# Side-chain changes in a minibinder against a PepSY domain protein

The starting design is an 88-residue minibinder that lays its β-strands against those of a PepSY domain-containing protein from Microcystis. All structures and effects on binding described here are computational predictions, not experimental measurements.

Target sequence: MKTKSIISLLSLSIIGMSIYAGQANSSDYRALTPEETSRLTDALLKQGCRNPKEMKFDVETNLFEAEDAVCEGGRKYDIYLDKNFRIVSMKPD

Starting binder: DLLKELKKYKKKGERVFKDGKTYFFNRPLDKKGSILYFIDQDKNGNLTVEKYYQEYDEDGNVVSKQRLISKSDKPMSISEFIEFIKNQ

Backbone model:
């Protein structure tokens, strides 16, 4: 009986799990609720910005982010907002 | 660790965070606007810094109009940048 082979199953599982866990741990973002999406869109529009490629919330920084929003003159910015939907930073590309 | 140093010396009302490879340092001036620094660090630990002025509207939102004030011509050390922000 080769019940010692159970250890080899654990080894294989550990290697596979480590690979998945490493990739899964690269993101600290969450998706927005419909209300958050509406509030961010309105805040962007007040600044003449629209059509971000992505809108999300960074749980590490506690900031909303609108990526590659198109603003005045066709310029693109990453836009960061606080929990009160106030723009705190705009980083040009 | 630049983020740790910036958080250690930041003043009340200042915001420090990192997104991707860029560090953000936001220093409020008054009800009209703030200074925003974008800092990139090279492989030797030296910094390239861009400084912008950004305006607030009446409700405290940053408006889309921002103006480049300066961009560093050569890399600076973390110590040099920390001394700079402490004396501003």

Binder F17 rests on target T61, L63 and Y80, while binder F24 and F38 together cover target Y80, K91 and P92. Binder V62 pairs backbone to backbone with target I87, and the loop that follows lies over target M90.

Each variant is compared with the parent sequence, the best design up to that point, and every change is in the binder.

## F38→D

What happens when F38→D puts an acid in the third strand? The variant ranks lower. The phenylalanine lies against target K91 and P92, whereas the aspartate variant cannot be placed reliably. A nearby lysine might seem to invite an acid, but its long hydrocarbon stem and the proline ring probably suit a nonpolar partner.

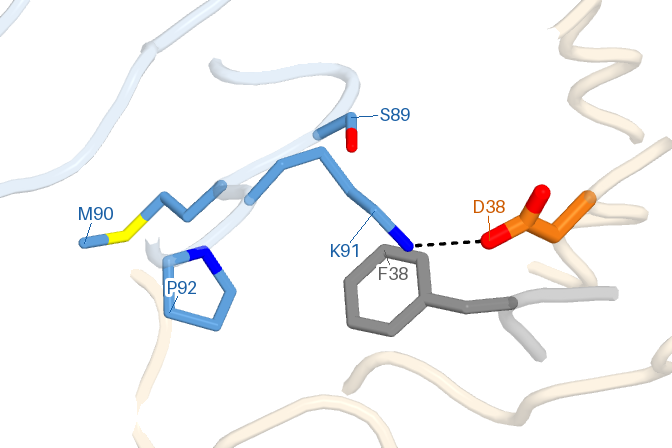
F38→D beside target K91 and P92, with the old side chain gray, the new one orange and target residues blue. Throughout, dashed lines are the polar contacts of just the one model drawn; the text goes by what most predictions agree on, which may be fewer bonds.

## L36→P and F38→G

How does the same strand respond to L36→P with F38→G? The pair is predicted to be very damaging. Side chains that cover target S89, K91 and P92 are replaced, and no dependable binding mode emerges. Proline and glycine both tend to destabilize strands, so either could be responsible.

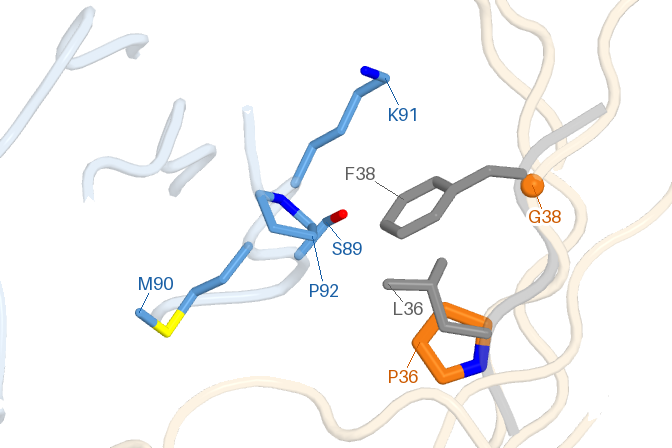
L36→P and F38→G overlaid on the parent's pose, near target S89 to P92.

## R15→V and F17→T

What do R15→V and F17→T do in the first strand? Predicted affinity decreases. In the parent sequence, R15 leans on target V88 and F17 spans target T61, L63 and Y80; the variant's placement is uncertain. Both replacements suit strands but may be too short to cover that surface.

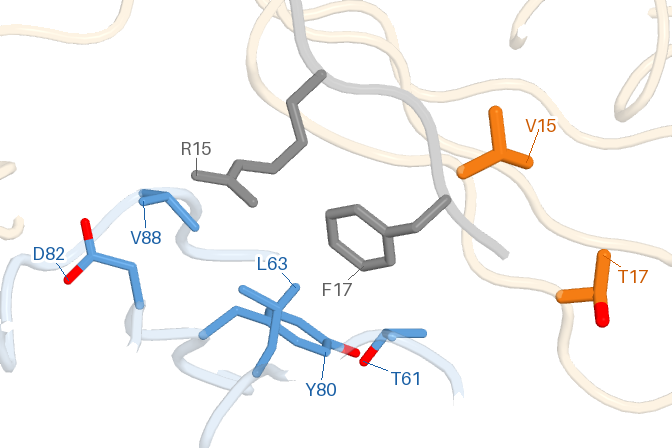
R15→V and F17→T overlaid on the parent's pose, with target T61, L63, Y80 and V88.

## F38→S

Does a small, neutral residue, F38→S, suit the third strand? It is strongly disfavored by the calculation, which finds no convincing arrangement of the complex. Lost nonpolar cover for target K91 and P92 is the likely cause, although the contacts do not explain why serine fares worse than aspartate.

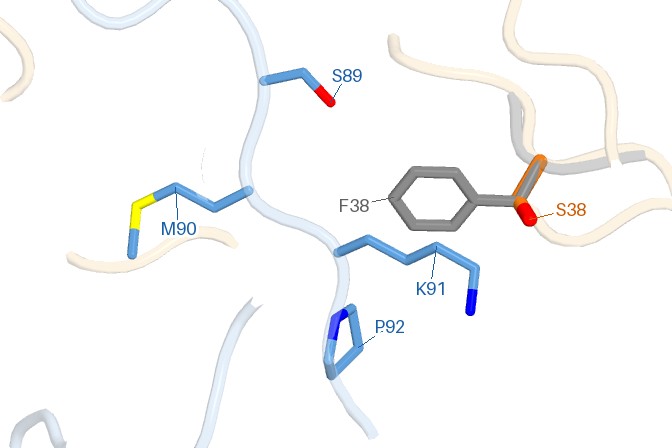
F38→S overlaid on the parent's pose, beside target K91 and P92.

## D19→K and V63→A

What follows from the charge reversal D19→K, together with V63→A? This variant ranks lower. Binder D19 sits near the like charges of target D58 and E65, but it also hydrogen bonds to target Y29 and Y80. Binder V63 only grazes target Q47 and M90. Lysine may be too long to preserve those bonds, though with two changes and no trustworthy structure the cause stays open.

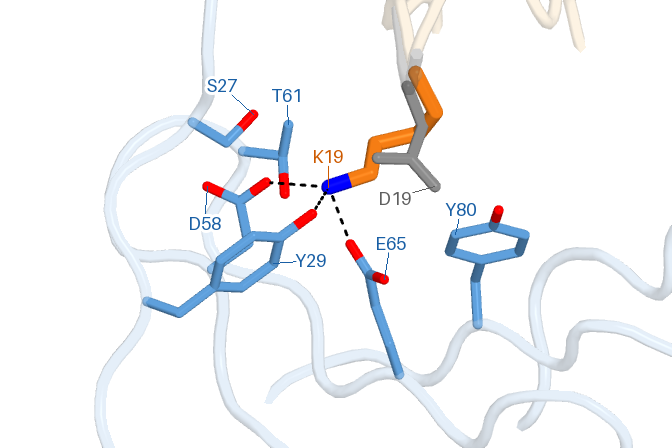
D19→K among target Y29, D58, E65 and Y80.

## F38→I

How does a branched hydrocarbon, F38→I, compare with the ring? The change is predicted to be advantageous and enters the parent sequence. Isoleucine keeps the contact with target K91 but gives up target P92. Its nonpolar bulk and preference for strands may help, since the contacts alone do not explain a gain.

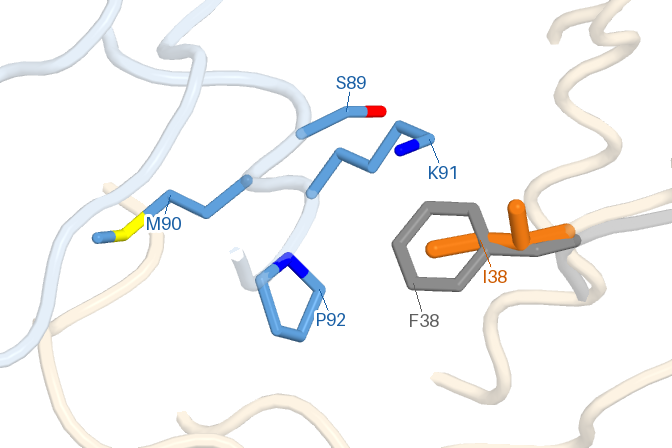
F38→I beside target S89 to P92.

## D19→S and S64→P

What is the effect of combining D19→S with S64→P? Predicted affinity increases greatly, and both changes are carried forward.

Binder S19 keeps the hydrogen bond to target Y80 and exchanges the one to target Y29 for one to target E65, while taking a negative charge away from an acidic patch. In the loop, binder S64 touches target M90 and makes a backbone hydrogen bond to target Q47. Its replacement, P64, nestles among target Q47, C49, C71, Y77 and M90, with its backbone bonded to target Y77. Binder Q66 loses its bond to the backbone of target M90. Relieved repulsion and broader packing are both plausible contributors, and this variant cannot separate them.

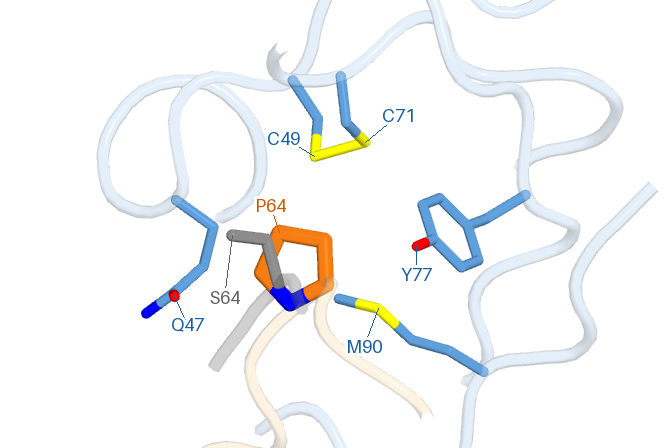
S64→P among target Q47, C49, C71, Y77 and M90.

## K12→P and L36→T

Do K12→P and L36→T make a difference? They are predicted to be tolerated, with no clear gain, so the parent sequence stays. Binder position 12 is in a loop with no lasting target contact in either form. Binder L36 merely brushes target S89 and M90, so threonine presumably has little to lose by falling short of them.

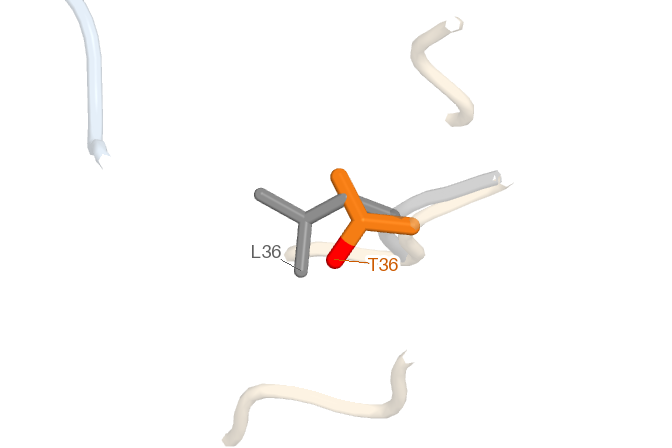
L36→T with the old binder overlaid on the new pose and no target residue near enough to draw.

## I38→F and V63→T

What if I38→F restores the ring, alongside V63→T? The ranking is essentially unchanged, and the pair is not kept. Binder F38 regains target P92, T63 settles against target Q47, and Q66 again bonds to the backbone of target M90. Binder P64, however, loses target C49 and C71, so gains and losses may cancel.

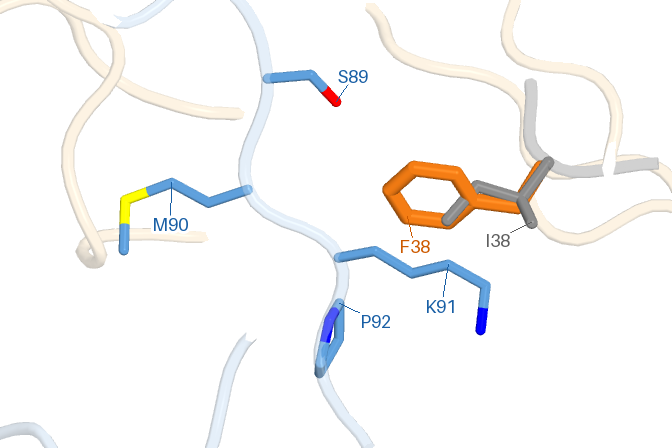
I38→F beside target K91 and P92.

## L36→T and I38→F

How do L36→T and I38→F fare together? The combination ranks higher and becomes the parent sequence. Binder F38 reaches target P92 as well as K91, binder T36 has no steady contact, and binder F17 loses its contact with target S89.

Each change has already appeared in a neutral pair, and isoleucine outranks phenylalanine in the starting design. The preference at binder position 38 therefore seems to depend on the surrounding sequence, in a way the contacts do not resolve.

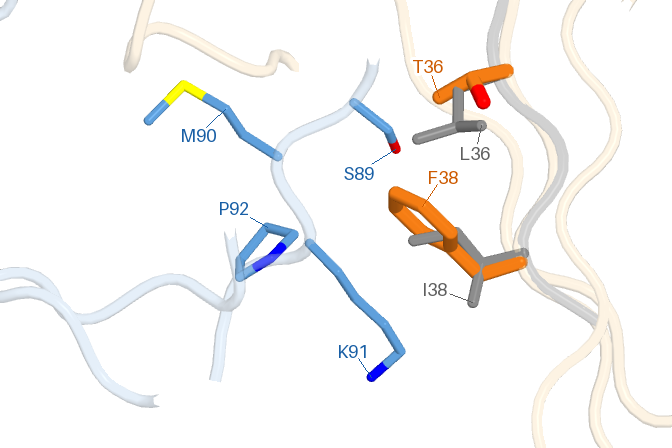
L36→T and I38→F near target S89 to P92.

## F17→Y and P64→L

How do the larger residues of F17→Y and P64→L fare? Predicted affinity decreases sharply. The parent sequence fits F17 against target T61, L63 and Y80, and P64 against target C49, C71, Y77 and M90; the variant has no well-defined placement. The added hydroxyl may be hard to accommodate, or leucine may fail to hold the loop shape that proline imposes.

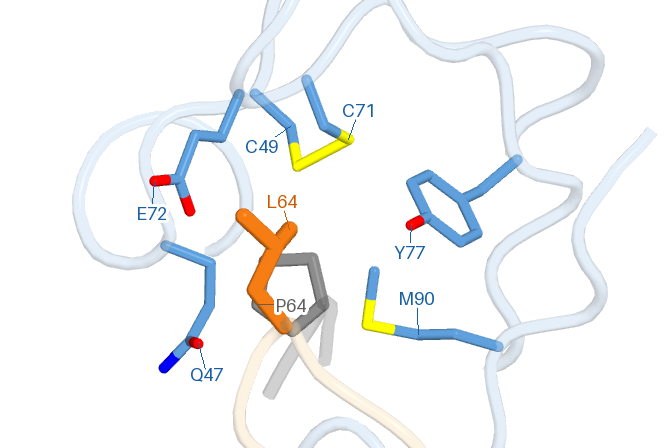
P64→L among target C49, C71, Y77 and M90.

## G60→A

What does the extra methyl group of G60→A do? The calculation is indifferent, and glycine stays. Either residue at this fifth-strand position only skims target R86 and I87, so the methyl apparently neither fills a gap nor crowds the target.

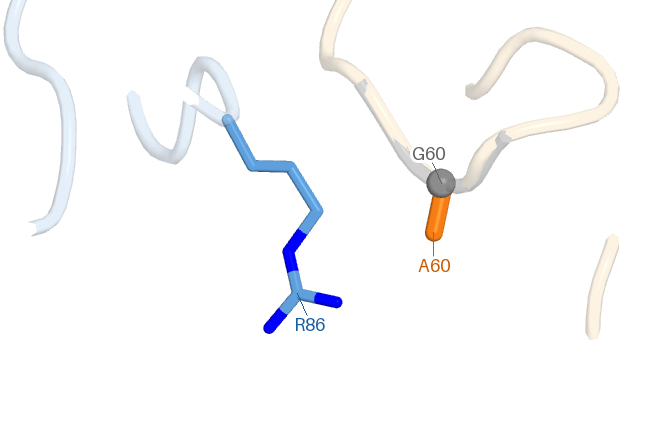
G60→A near target R86.

## F24→A and F38→M

Can F24→A and F38→M stand in for two aromatic rings? The variant ranks far lower. In the parent sequence both rings touch target K91, with F24 also meeting target Y80 and F38 meeting target P92. Without them, the complex cannot be modelled with confidence. Alanine probably leaves a gap, and flexible methionine may pack less firmly, but their separate effects are unknown.

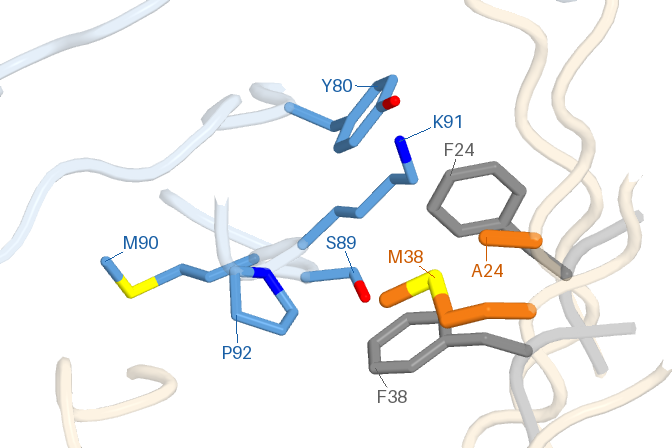
F24→A and F38→M beside target Y80, K91 and P92.

## F17→N and V62→Y

What comes of pairing F17→N with V62→Y? The calculation strongly disfavors it. Binder N17 retains target L63 but loses target T61 and Y80. Binder Y62 still lies along target I87 to M90, but without the backbone pairing to I87.

Other binder contacts go too: R15 with target V88, S19's hydrogen bond to target Y80, and F24 with target K91. New contacts, including a bond from binder Q66 to target Y77, apparently cannot offset the disturbance at both sites.

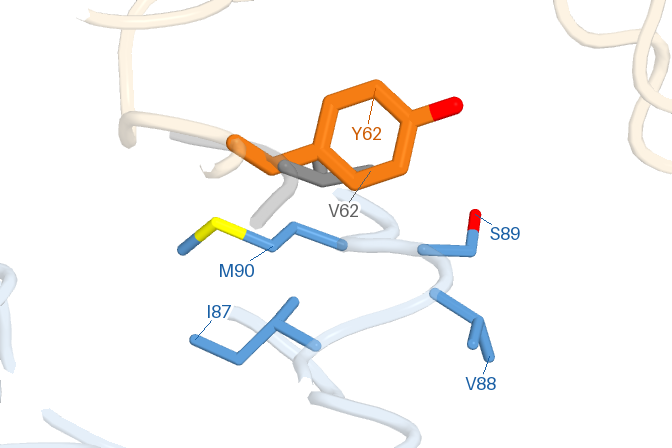
V62→Y along target I87 to M90.

## K18→P and P64→S

How does the binder respond to K18→P with P64→S? These changes are predicted to be severely damaging. Binder S64 keeps the backbone bond to target Y77 and the contact with target M90, but loses proline's packing on target C49, C71 and Y77. Binder P18 presses on target T61, which lysine scarcely reaches, yet may distort the first strand. The binder also shifts, parting its R15, F38 and N61 from target V88, P92 and R86, respectively. Either change could drive this.

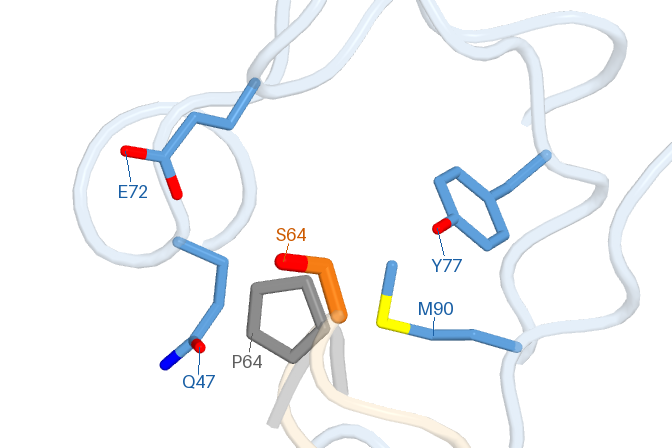
P64→S near target Q47, Y77 and M90, with the old binder overlaid on the new pose.

## F38→V

How does a shorter branched side chain, F38→V, perform? It ranks much lower. Valine touches target K91 but not P92, while binder F17 picks up target S89. Isoleucine makes the same K91 contact and fares well in an earlier parent, so losing P92 is not a full explanation. Valine may simply supply too little bulk.

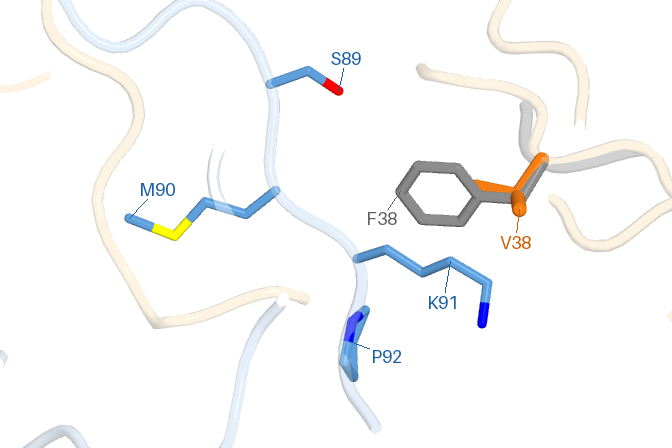
F38→V beside target K91 and P92.

## V63→L and Q66→V

What happens when V63→L and Q66→V make the loop more hydrophobic? Predicted affinity holds about level, and neither change is kept. Leucine, like valine at binder position 63, barely reaches target Q47 and M90. Binder V66 adds target Y77 to the existing M90 contact, and binder P64 gains target Q47. Extra contacts do not necessarily raise the ranking.

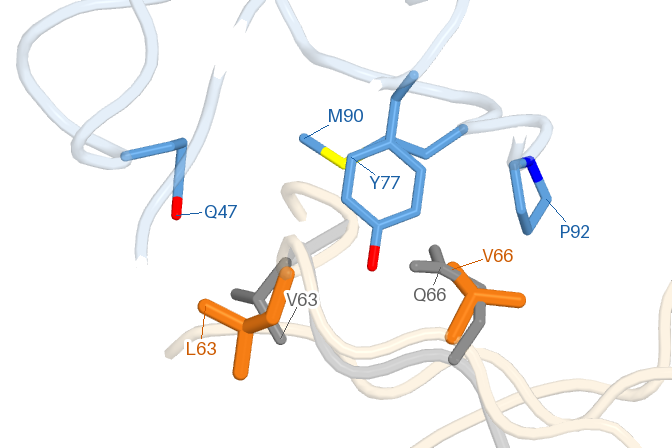
V63→L and Q66→V near target Q47, Y77, M90 and P92.

## V62→P

What does V62→P do in the fifth strand? It is heavily disfavored by the calculation. Binder V62 packs along target I87 to M90 and hydrogen bonds with the backbone of I87, whereas the variant finds no reliable placement. Proline lacks an amide hydrogen and fits poorly in strands, so it probably disrupts that pairing.

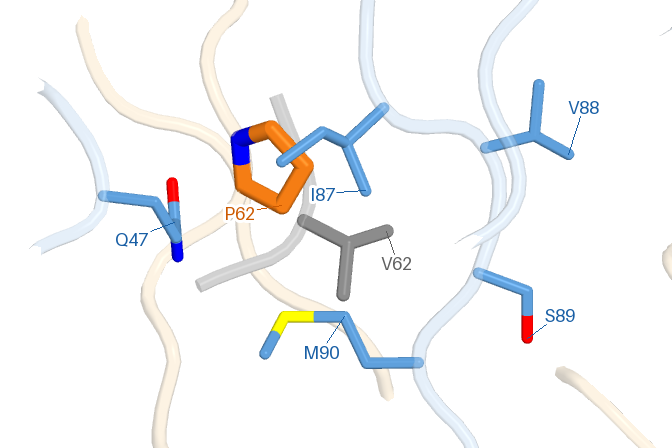
V62→P beside target Q47 and I87 to M90.

## The resulting design and what the target wants

The best design overall carries D19→S, L36→T and S64→P, with phenylalanine back at position 38. It ranks far above the start, and its interface is predicted with confidence.

Final binder: DLLKELKKYKKKGERVFKSGKTYFFNRPLDKKGSITYFIDQDKNGNLTVEKYYQEYDEDGNVVPKQRLISKSDKPMSISEFIEFIKNQ

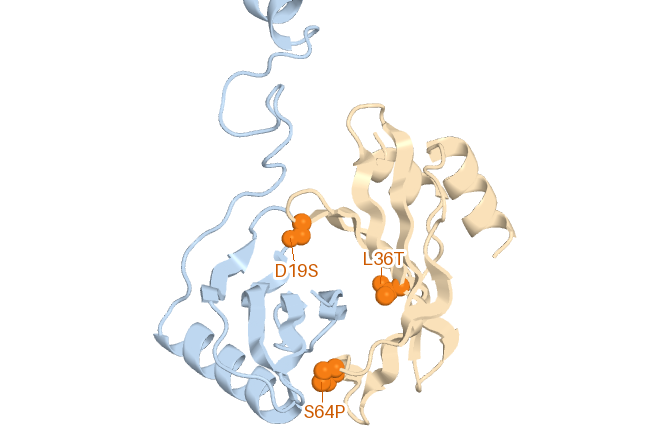
The final complex, with the target pale blue, the binder pale orange and side chains that differ from the start as orange spheres.

The predictions favor a binder that covers the target's strands with large nonpolar side chains: F17 on target T61, L63 and Y80, F24 on target Y80 and K91, and F38 on target K91 and P92. Isoleucine can also serve at binder position 38, depending on context. Binder position 62 is best filled by a strand-forming residue such as valine that keeps the backbone pairing with target I87.

The largest predicted gain comes from two features introduced together: a small, neutral hydrogen-bonding residue at binder position 19, facing target E65 and Y80, and a proline at binder position 64, seated among target C49, C71, Y77 and M90. Binder positions 12, 36, 60, 63 and 66 appear more permissive.

The predictions argue against aspartate, serine or valine at binder position 38 and proline at 62. With less certainty, because the changes come in pairs, they also argue against shrinking binder F17 or F24, placing a charge at 19, replacing P64, or putting proline in the other contacting strands.